# Designing a minibinder against a Bacillaceae competence protein

Target competence protein: MKEILSSYQVNNHTLALLPAKHTDYYTIVYEQDRTLYITQTPLEIIKFSCLYYFSSYEGRREAVVHEFGYKRKVPISIDPKQNLFTFPTYSPENYNCAWIFYHHIRNIKTATTNPMRKSIITFINEKEVEVDVSTFVLEKQMSRTAICVRRFGKMIG

Starting binder, 94 residues: EEEEELLGEDDDDEDDLLFAILYTALKRYAKEGVEFTEEVIERLLREVARKYLRRIGSTSPTTIRRVSRRLNLFREYFPTMFERLKRSIEEEEQ

Computed backbone of the complex, before any changes:
């Protein structure tokens, strides 16, 4: 029997938040050493985690929009001190949206089952996760997030 | 065109088209086996900027400066993306 948690706070072990279509939980969380099942949606986890790190999701999003003019799929700096930078794969309101933690990504490649629409992300612990977006979308989101890391991470260093 | 086929409904930000043009050019360079030197990077920057400005129909100095700044923001990521594209192509040819 899976243990299902009512809430989750992202941390420096968090690799990805994947949406789940399940009656009992709405997010699968991949951490470096474990997998968790959470009743919050991925966006609820992001919002909850942002508050834990002392500023709202909306404020963080607004800062990125102000700096770079992004309108959709905006990357979020949850805690730059811990390198907690994440990006969504779809608009966050989309129930297919996953959240990927930038600093744990080692590589990406096309998924052989659907190379045009699906990708495989390999994390630094060698775990592989399939996502329902192309490698182009991932490269774009990773590039946007890298720019956020340089801008917001530098401010604290 | 080919770059626009990469973009979905949620990809209507100014830098989405710019990035699609960049990605397409990098992929072509990787397929051609181009050595990714500083000279090649400078050529890539000019090529992408010209194509983007043509697509949006602008020659204003303000727009040219804005596009250049945005491309320079991505520049540090070019080698990482290029190596990933090159490796993907090599694996397909096996």
């Amino acid at each position: 029997m899976k243990e299902i948690l009512s809430s989750y706070q992202v941390n420096n072990h968090t690799l990805a938040l994947l949406p789940a279509k399940h009656t009992d939980y709405y997010t699968i969380v991949y951490e470096q050493d474990r997998t968790l099942y959470i009743t919050q949606t991925p966006l609820e986890i992001i919002k909850f985690s942002c508050l834990y790190y002392f500023s709202s999701y909306e404020g963080r999003r607004e800062a990125v929009v102000h700096e770079f003019g992004y309108k959709r799929k905006v990357p979020i700096s949850i805690d730059p001190k811990q390198n907690l930078f994440t990006f969504p794969t779809y608009s966050p309101e989309n129930y297919n949206c996953a959240w990927i933690f930038y600093h744990h990504i080692r590589n990406i490649k096309t998924a052989t089952t659907n190379p045009m629409r699906k990708s495989i992300i390999t994390f630094i612990n060698e775990k592989e996760v399939e996502v329902d977006v192309s490698t182009f979308v991932l490269e774009k989101q990773m590039s946007r997030t890298a720019i956020c890391v340089r801008r917001f991470g530098k401010m604290i260093g | 065109e080919e770059e626009e086929e990469l973009l979905g409904e949620d990809d209507d930000d100014e830098d989405d088209l710019l990035f699609a043009i960049l990605y397409t050019a990098l992929k072509r360079y990787a397929k051609e086996g181009v050595e990714f030197t500083e000279e090649v990077i400078e050529r890539l920057l000019r090529e992408v900027a010209r194509k983007y400005l043509r697509r949006i129909g602008s020659t204003s100095p303000t727009t040219i400066r804005r596009v250049s700044r945005r491309l320079n923001l991505f520049r540090e990521y070019f080698p990482t993306m290029f190596e990933r594209l090159k490796r993907s192509i090599e694996e397909e040819e096996q």

The target site combines a basic loop, K71 to K73, with a helical face running from T135 to R150, next to a strand spanning N107 to T110. The starting binder meets it with an acidic loop and side chains from helices 1, 2 and 4. All structures and rankings here are computed, and no experiment supports them. Each variant is built on the current lead and compared with it.

## 1. How does R70E+L73K+Y77M compare with the start?

Prediction: It ranks lower. In helix 4, E70 loses the hydrogen bond to target F68's backbone. Binder K73 picks up that bond but gives up leucine's nonpolar contact with target F68 and I147. M77 touches target A146 instead of E139, M142 and S143. Thinner hydrophobic cover may be the cost.

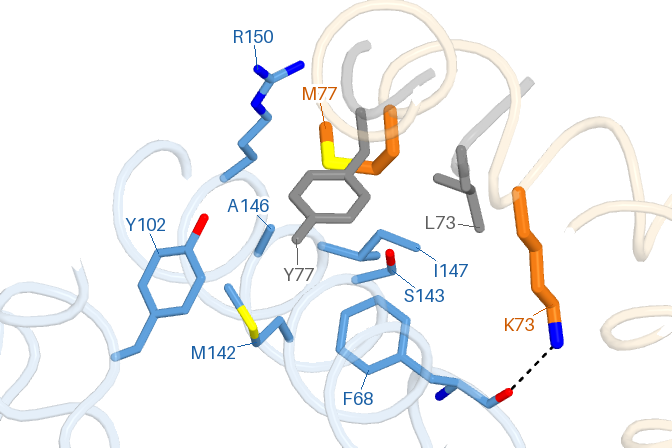
Y77M and L73K near target F68, M142, A146 and I147, with old side chains gray, new ones orange and target residues blue. The close-ups each come from a single predicted structure, whose polar contacts are dashed; a bond that most other predictions lack is treated as absent in the text.

## 2. What does D11V+D13N+F19L do?

Prediction: This variant also ranks lower. Neutralizing the two loop aspartates removes their salt bridges to target K73, K140 and R144. In helix 2, the smaller L19 only grazes the surface that phenylalanine covered around target F136. Either loss could matter.

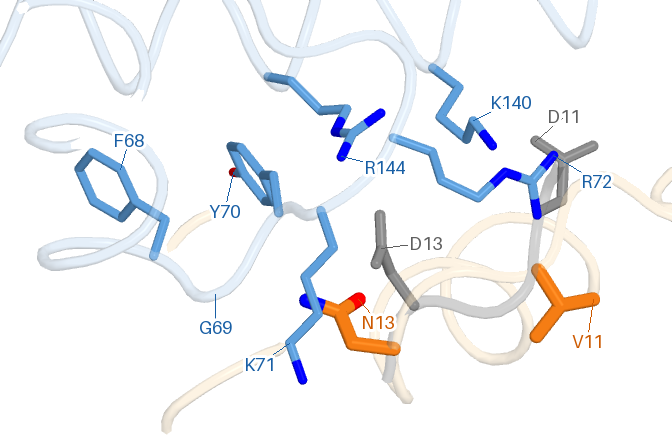
D13N and D11V beside target K71, R72, K140 and R144.

## 3. How does D10Y+Y23S+M81Y fare?

Prediction: It falls far lower, and no reliable complex emerges. The edits remove the charge that paired with target R72, strip away a ring lying against target F136, and add bulk near target E139. Their individual effects cannot be separated.

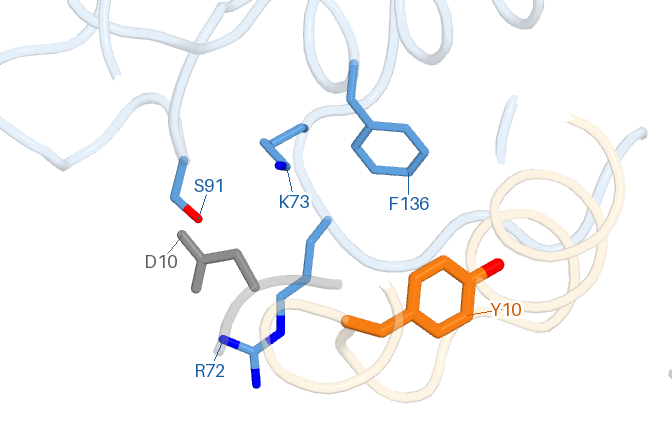
D10Y, overlaid on the earlier pose, near target R72, K73 and S91.

## 4. What follows from D10S+D16E+A20Y?

Prediction: The ranking is far lower. S10 bonds to target R72 through the backbone, but aspartate's salt bridge there and its hydrogen bond to target S91 are gone. E16 still pairs with target K140, and Y20 touches target F136. Binder L6, D12 and D13 lose contacts too, suggesting that the loop has shifted.

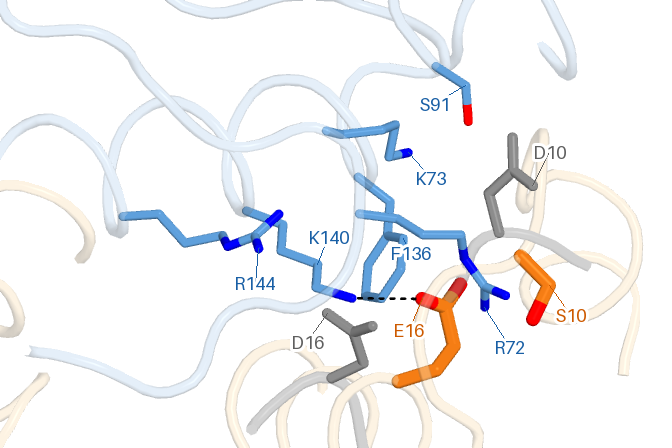
D10S and D16E with target R72, S91, F136 and K140.

## 5. Where does D12T+E76D+M81V land?

Prediction: It ranks higher and becomes the current lead. In helix 4, the shorter D76 keeps the salt bridge to target R150, and V81 still touches target E139. T12 gives up its bridge to target R72, and binder Y77 loses its hydrogen bond to target E139. However, binder D15 and D16 both gain bridges to target R144, which may outweigh those losses.

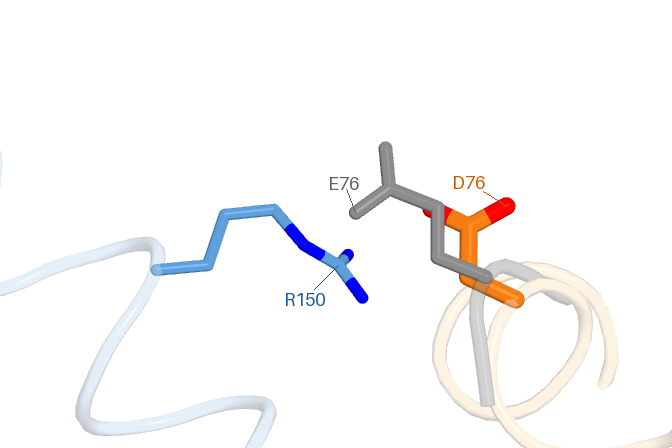
E76D beside target R150.

## 6. What is the effect of D11E+D13L?

Prediction: The variant ranks far lower. D13 had hydrogen-bonded to the backbone of target K71 and R72 and paired with R144, none of which a leucine side chain can do. E11 keeps its charge yet loses the bridges to target K73 and K140, so reach probably matters as well as charge.

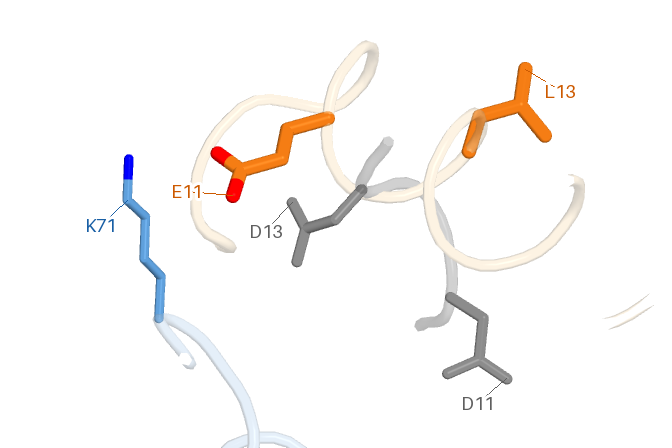
D13L and D11E near target K71, with the old binder overlaid on the new pose.

## 7. How does D13L+F19M+Y77Q compare?

Prediction: Far lower, with no dependable placement on the target. The D13 carboxylate is removed again, and flexible chains replace the rings that covered target F136, E139, K140, M142 and S143. Polar anchoring and surface fit may both suffer.

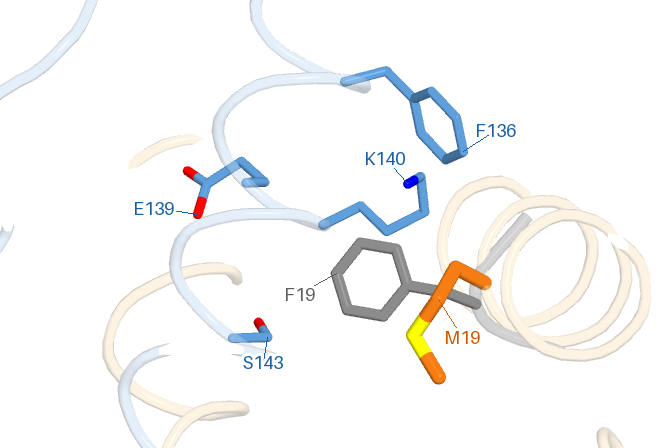
F19M, overlaid on the earlier pose, with target F136, E139, K140 and S143.

## 8. What happens with T12W+D13I+D15Q?

Prediction: It drops far lower, and its binding mode is uncertain. Binder D13 and D15 both paired with target R144, and neither replacement is charged. Tryptophan also adds bulk where threonine only brushed target R72.

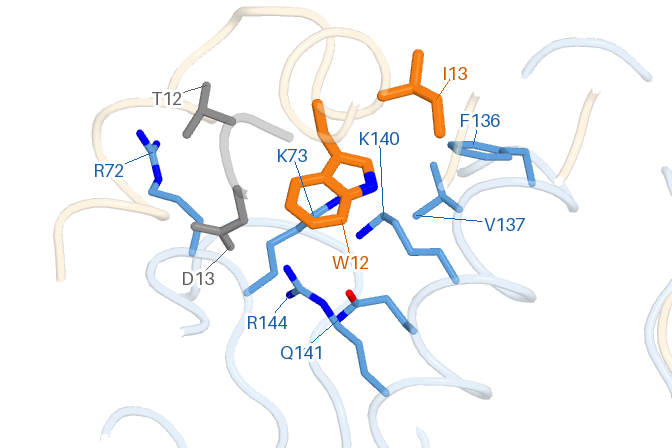
D13I and T12W, overlaid on the earlier pose, near target R72, K140 and R144.

## 9. How does L6H+D10E+R70E rank?

Prediction: It ranks far lower. H6 in helix 1 still touches target F136, but the longer E10 rests against target Y90 instead of bonding to R72 and S91. Binder E70 again loses the bond to target F68. New salt bridges from binder D13 and E14 apparently do not compensate.

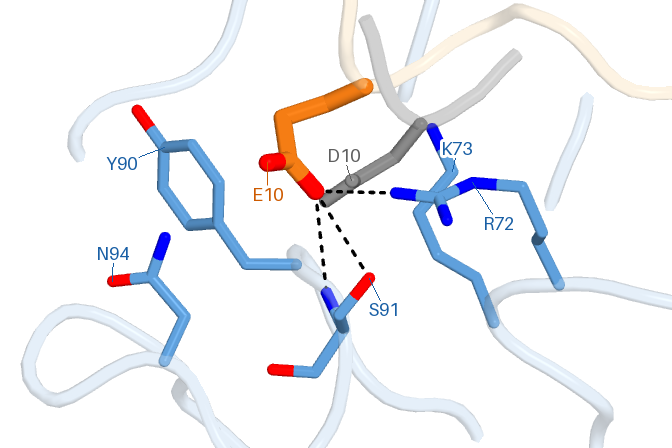
D10E among target R72, K73, Y90 and S91.

## 10. What comes of E9Q+T12V+D16A?

Prediction: The result ranks lower. Q9 gains a hydrogen bond to target S134, while V12 has no lasting contact. A16 still touches target K140 but cannot form salt bridges with it or R144, and binder D11 loses its bridges too. A weakened charge network is the likely cause.

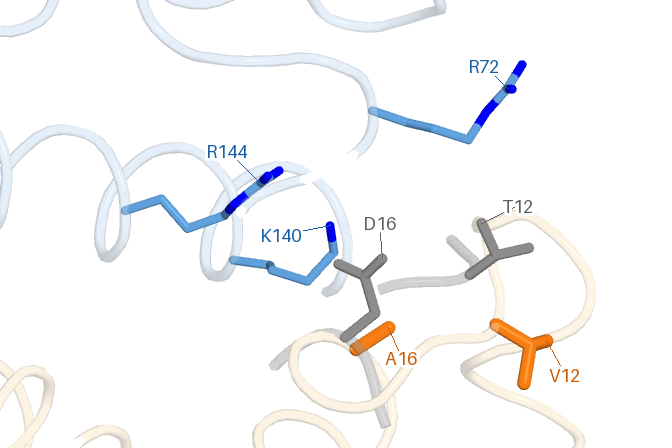
D16A and T12V near target R72, K140 and R144.

## 11. Where does L7Y+R87Y land?

Prediction: Far lower. Y7 in the loop only skims target F136, which leucine lay against, and Y87 is as marginal at target N107 as arginine was. Binder D15 and D16 lose their bridges to target R144, so the larger residue at 7 may be displacing the acidic stretch.

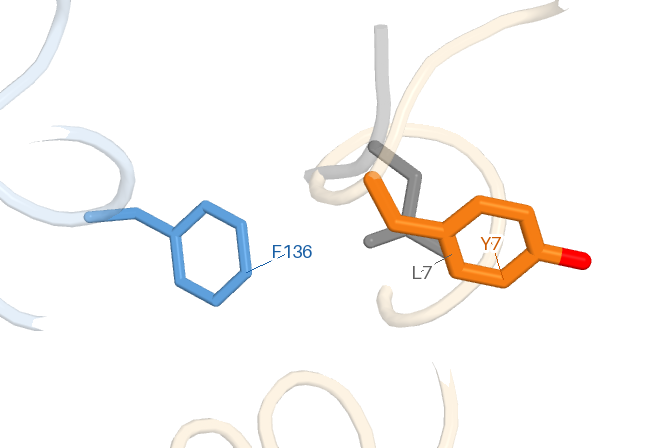
L7Y beside target F136.

## 12. What does F74Y+Y77F+S88D do?

Prediction: It ranks higher, and these edits join the current lead. Y74 preserves the ring contact with target S143 and I147. F77, lacking a hydroxyl, moves from target M142 and S143 to A146, I147 and R150. D88 touches target K109 and hydrogen-bonds to T110, where serine made no stable contact. Both the shifted ring and the new hold on the strand could contribute.

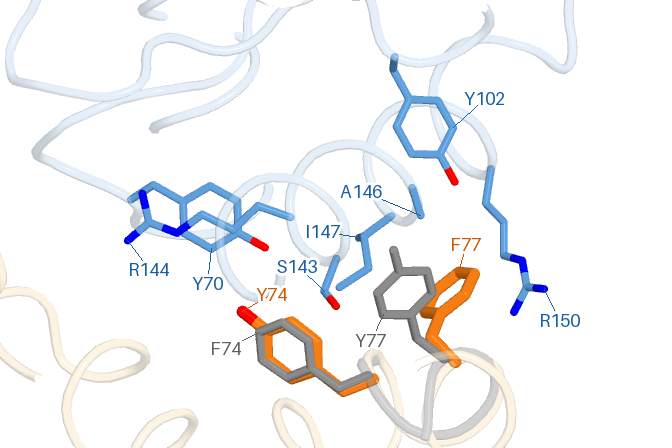
Y77F and F74Y against target S143, A146, I147 and R150.

## 13. How does D16N+F19Y+R84Q fare?

Prediction: It ranks far lower and yields no trustworthy complex. The two amides cannot replace the salt bridges from binder D16 to target K140 and R144, or from binder R84 to target E139. Y19 also adds a hydroxyl at a closely contacted spot.

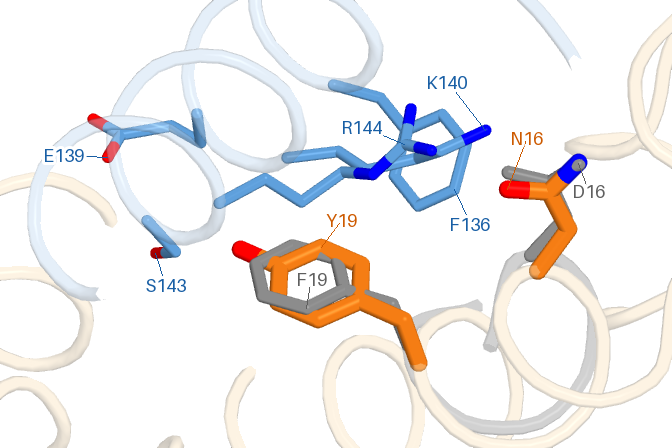
F19Y and D16N, overlaid on the earlier pose, near target F136, K140, S143 and R144.

## 14. What is the effect of L6N+R84K?

Prediction: The variant sinks far lower, with its position on the target unresolved. Asparagine puts a polar group where leucine met target F136. Lysine keeps the charge facing target E139 but lacks arginine's broad hydrogen-bonding tip. Either edit could be responsible.

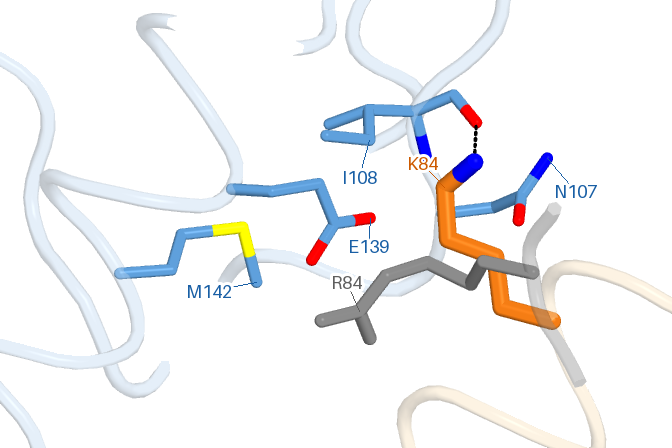
R84K near target N107, I108, E139 and M142.

## 15. What follows from D11E+Y74K?

Prediction: A far lower ranking, without a credible bound arrangement. D11E again lengthens the side chain that bridged target K73 and K140. K74 replaces the ring on target S143 and I147 with a positive charge, probably a poor match for this basic face.

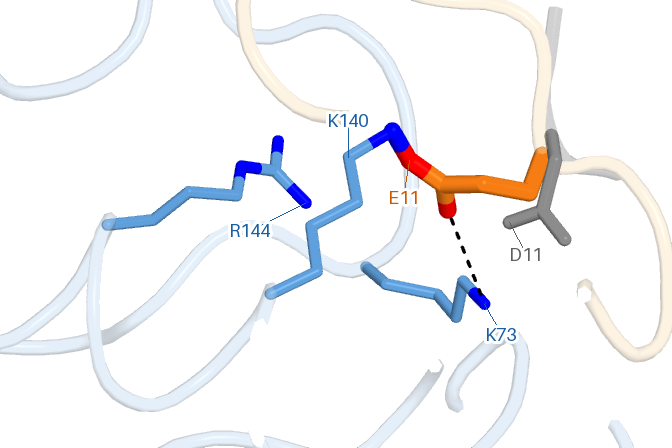
D11E near target K73, K140 and R144.

## 16. How does R70W+R84W+E91R compare?

Prediction: It ranks lower, despite new contacts. W70 lies against target F68 and Y70, W84 spreads over target N107, I108, E139 and M142, and R91 bonds to target T110. Lost are the bond to target F68's backbone, the salt bridge to target E139, and binder F77's contact with target A146 and I147. The added surface seems not to repay these.

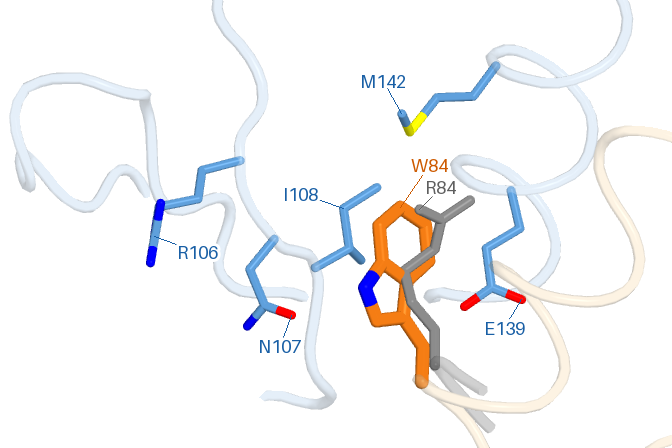
R84W with target N107, I108, E139 and M142.

## 17. What happens with D15N+F19L+R84K?

Prediction: It comes out far lower, and the model cannot place it reliably. The edits look conservative, but they remove a charge from beside target R144, a ring from target F136, and the arginine from target E139. Together they may loosen several anchors at once.

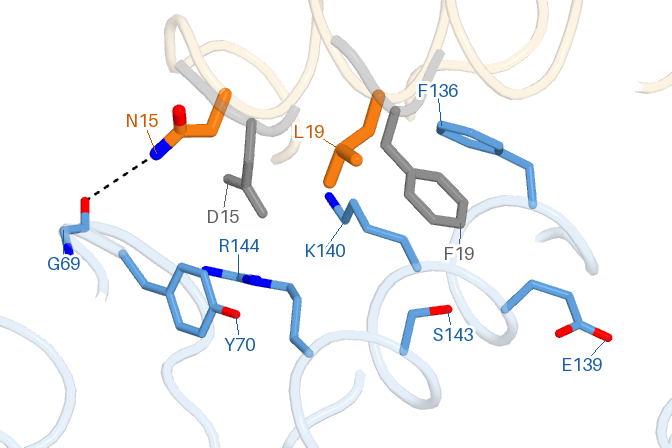
F19L and D15N near target Y70, F136, K140 and R144.

## 18. How does E91W+E92L rank?

Prediction: It ranks higher and becomes the current lead. Both glutamates, near the end of helix 4, scarcely reached the target. W91 now rests against target K109 and T112 and hydrogen-bonds to the backbone of T110, while L92 leans on that threonine. The pair probably helps by extending the interface without sacrificing existing anchors.

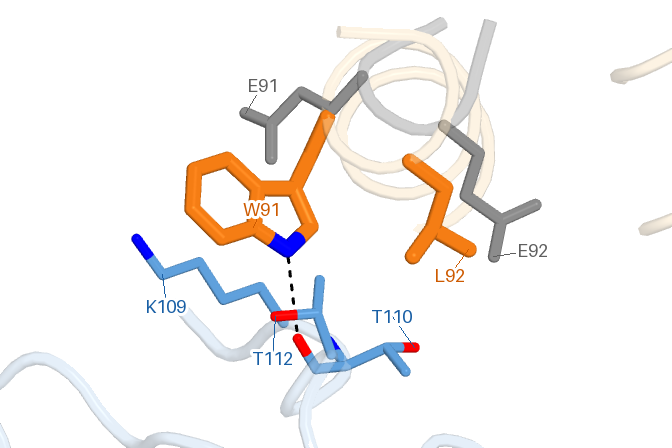
E91W and E92L against target K109, T110 and T112.

## What does this target want from a binder?

The best design carries D12T+F74Y+E76D+Y77F+M81V+S88D+E91W+E92L. It ranks far higher than the start, with a confidently predicted interface.

Final binder: EEEEELLGEDDTDEDDLLFAILYTALKRYAKEGVEFTEEVIERLLREVARKYLRRIGSTSPTTIRRVSRRLNLYRDFFPTVFERLKRDIEWLEQ

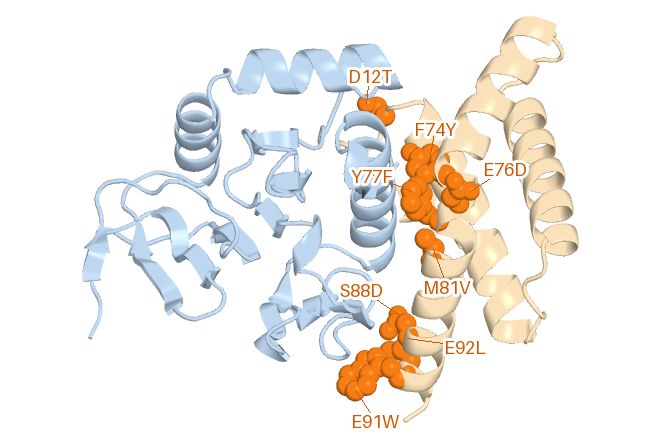
The final complex, with the target pale blue, the binder pale orange and side chains that differ from the start as orange spheres.

Because the edits came in groups, preferences at single positions are inferences. The predictions favor aspartates at binder positions 10, 11, 13, 15 and 16, facing target R72, K73, K140 and R144. Every variant that changed one ranked lower, even with glutamate. Position 12 can do without its charge.

Around target F136, they favor keeping binder L6, L7, F19, A20 and Y23. Along helix 4, they favor leucine at 73 and aromatic rings at 74 and 77 over target I147. Polar partners complete that face: binder R70 for target F68's backbone, an acid at 76 for target R150, and binder R84 for target E139. At the helix's end, the preferred combination is binder D88, W91 and L92, against target K109, T110 and T112.

The predictions argue against neutralizing or lengthening the five key aspartates, replacing binder F19, putting lysine over target I147, or trading established polar bonds for bulk.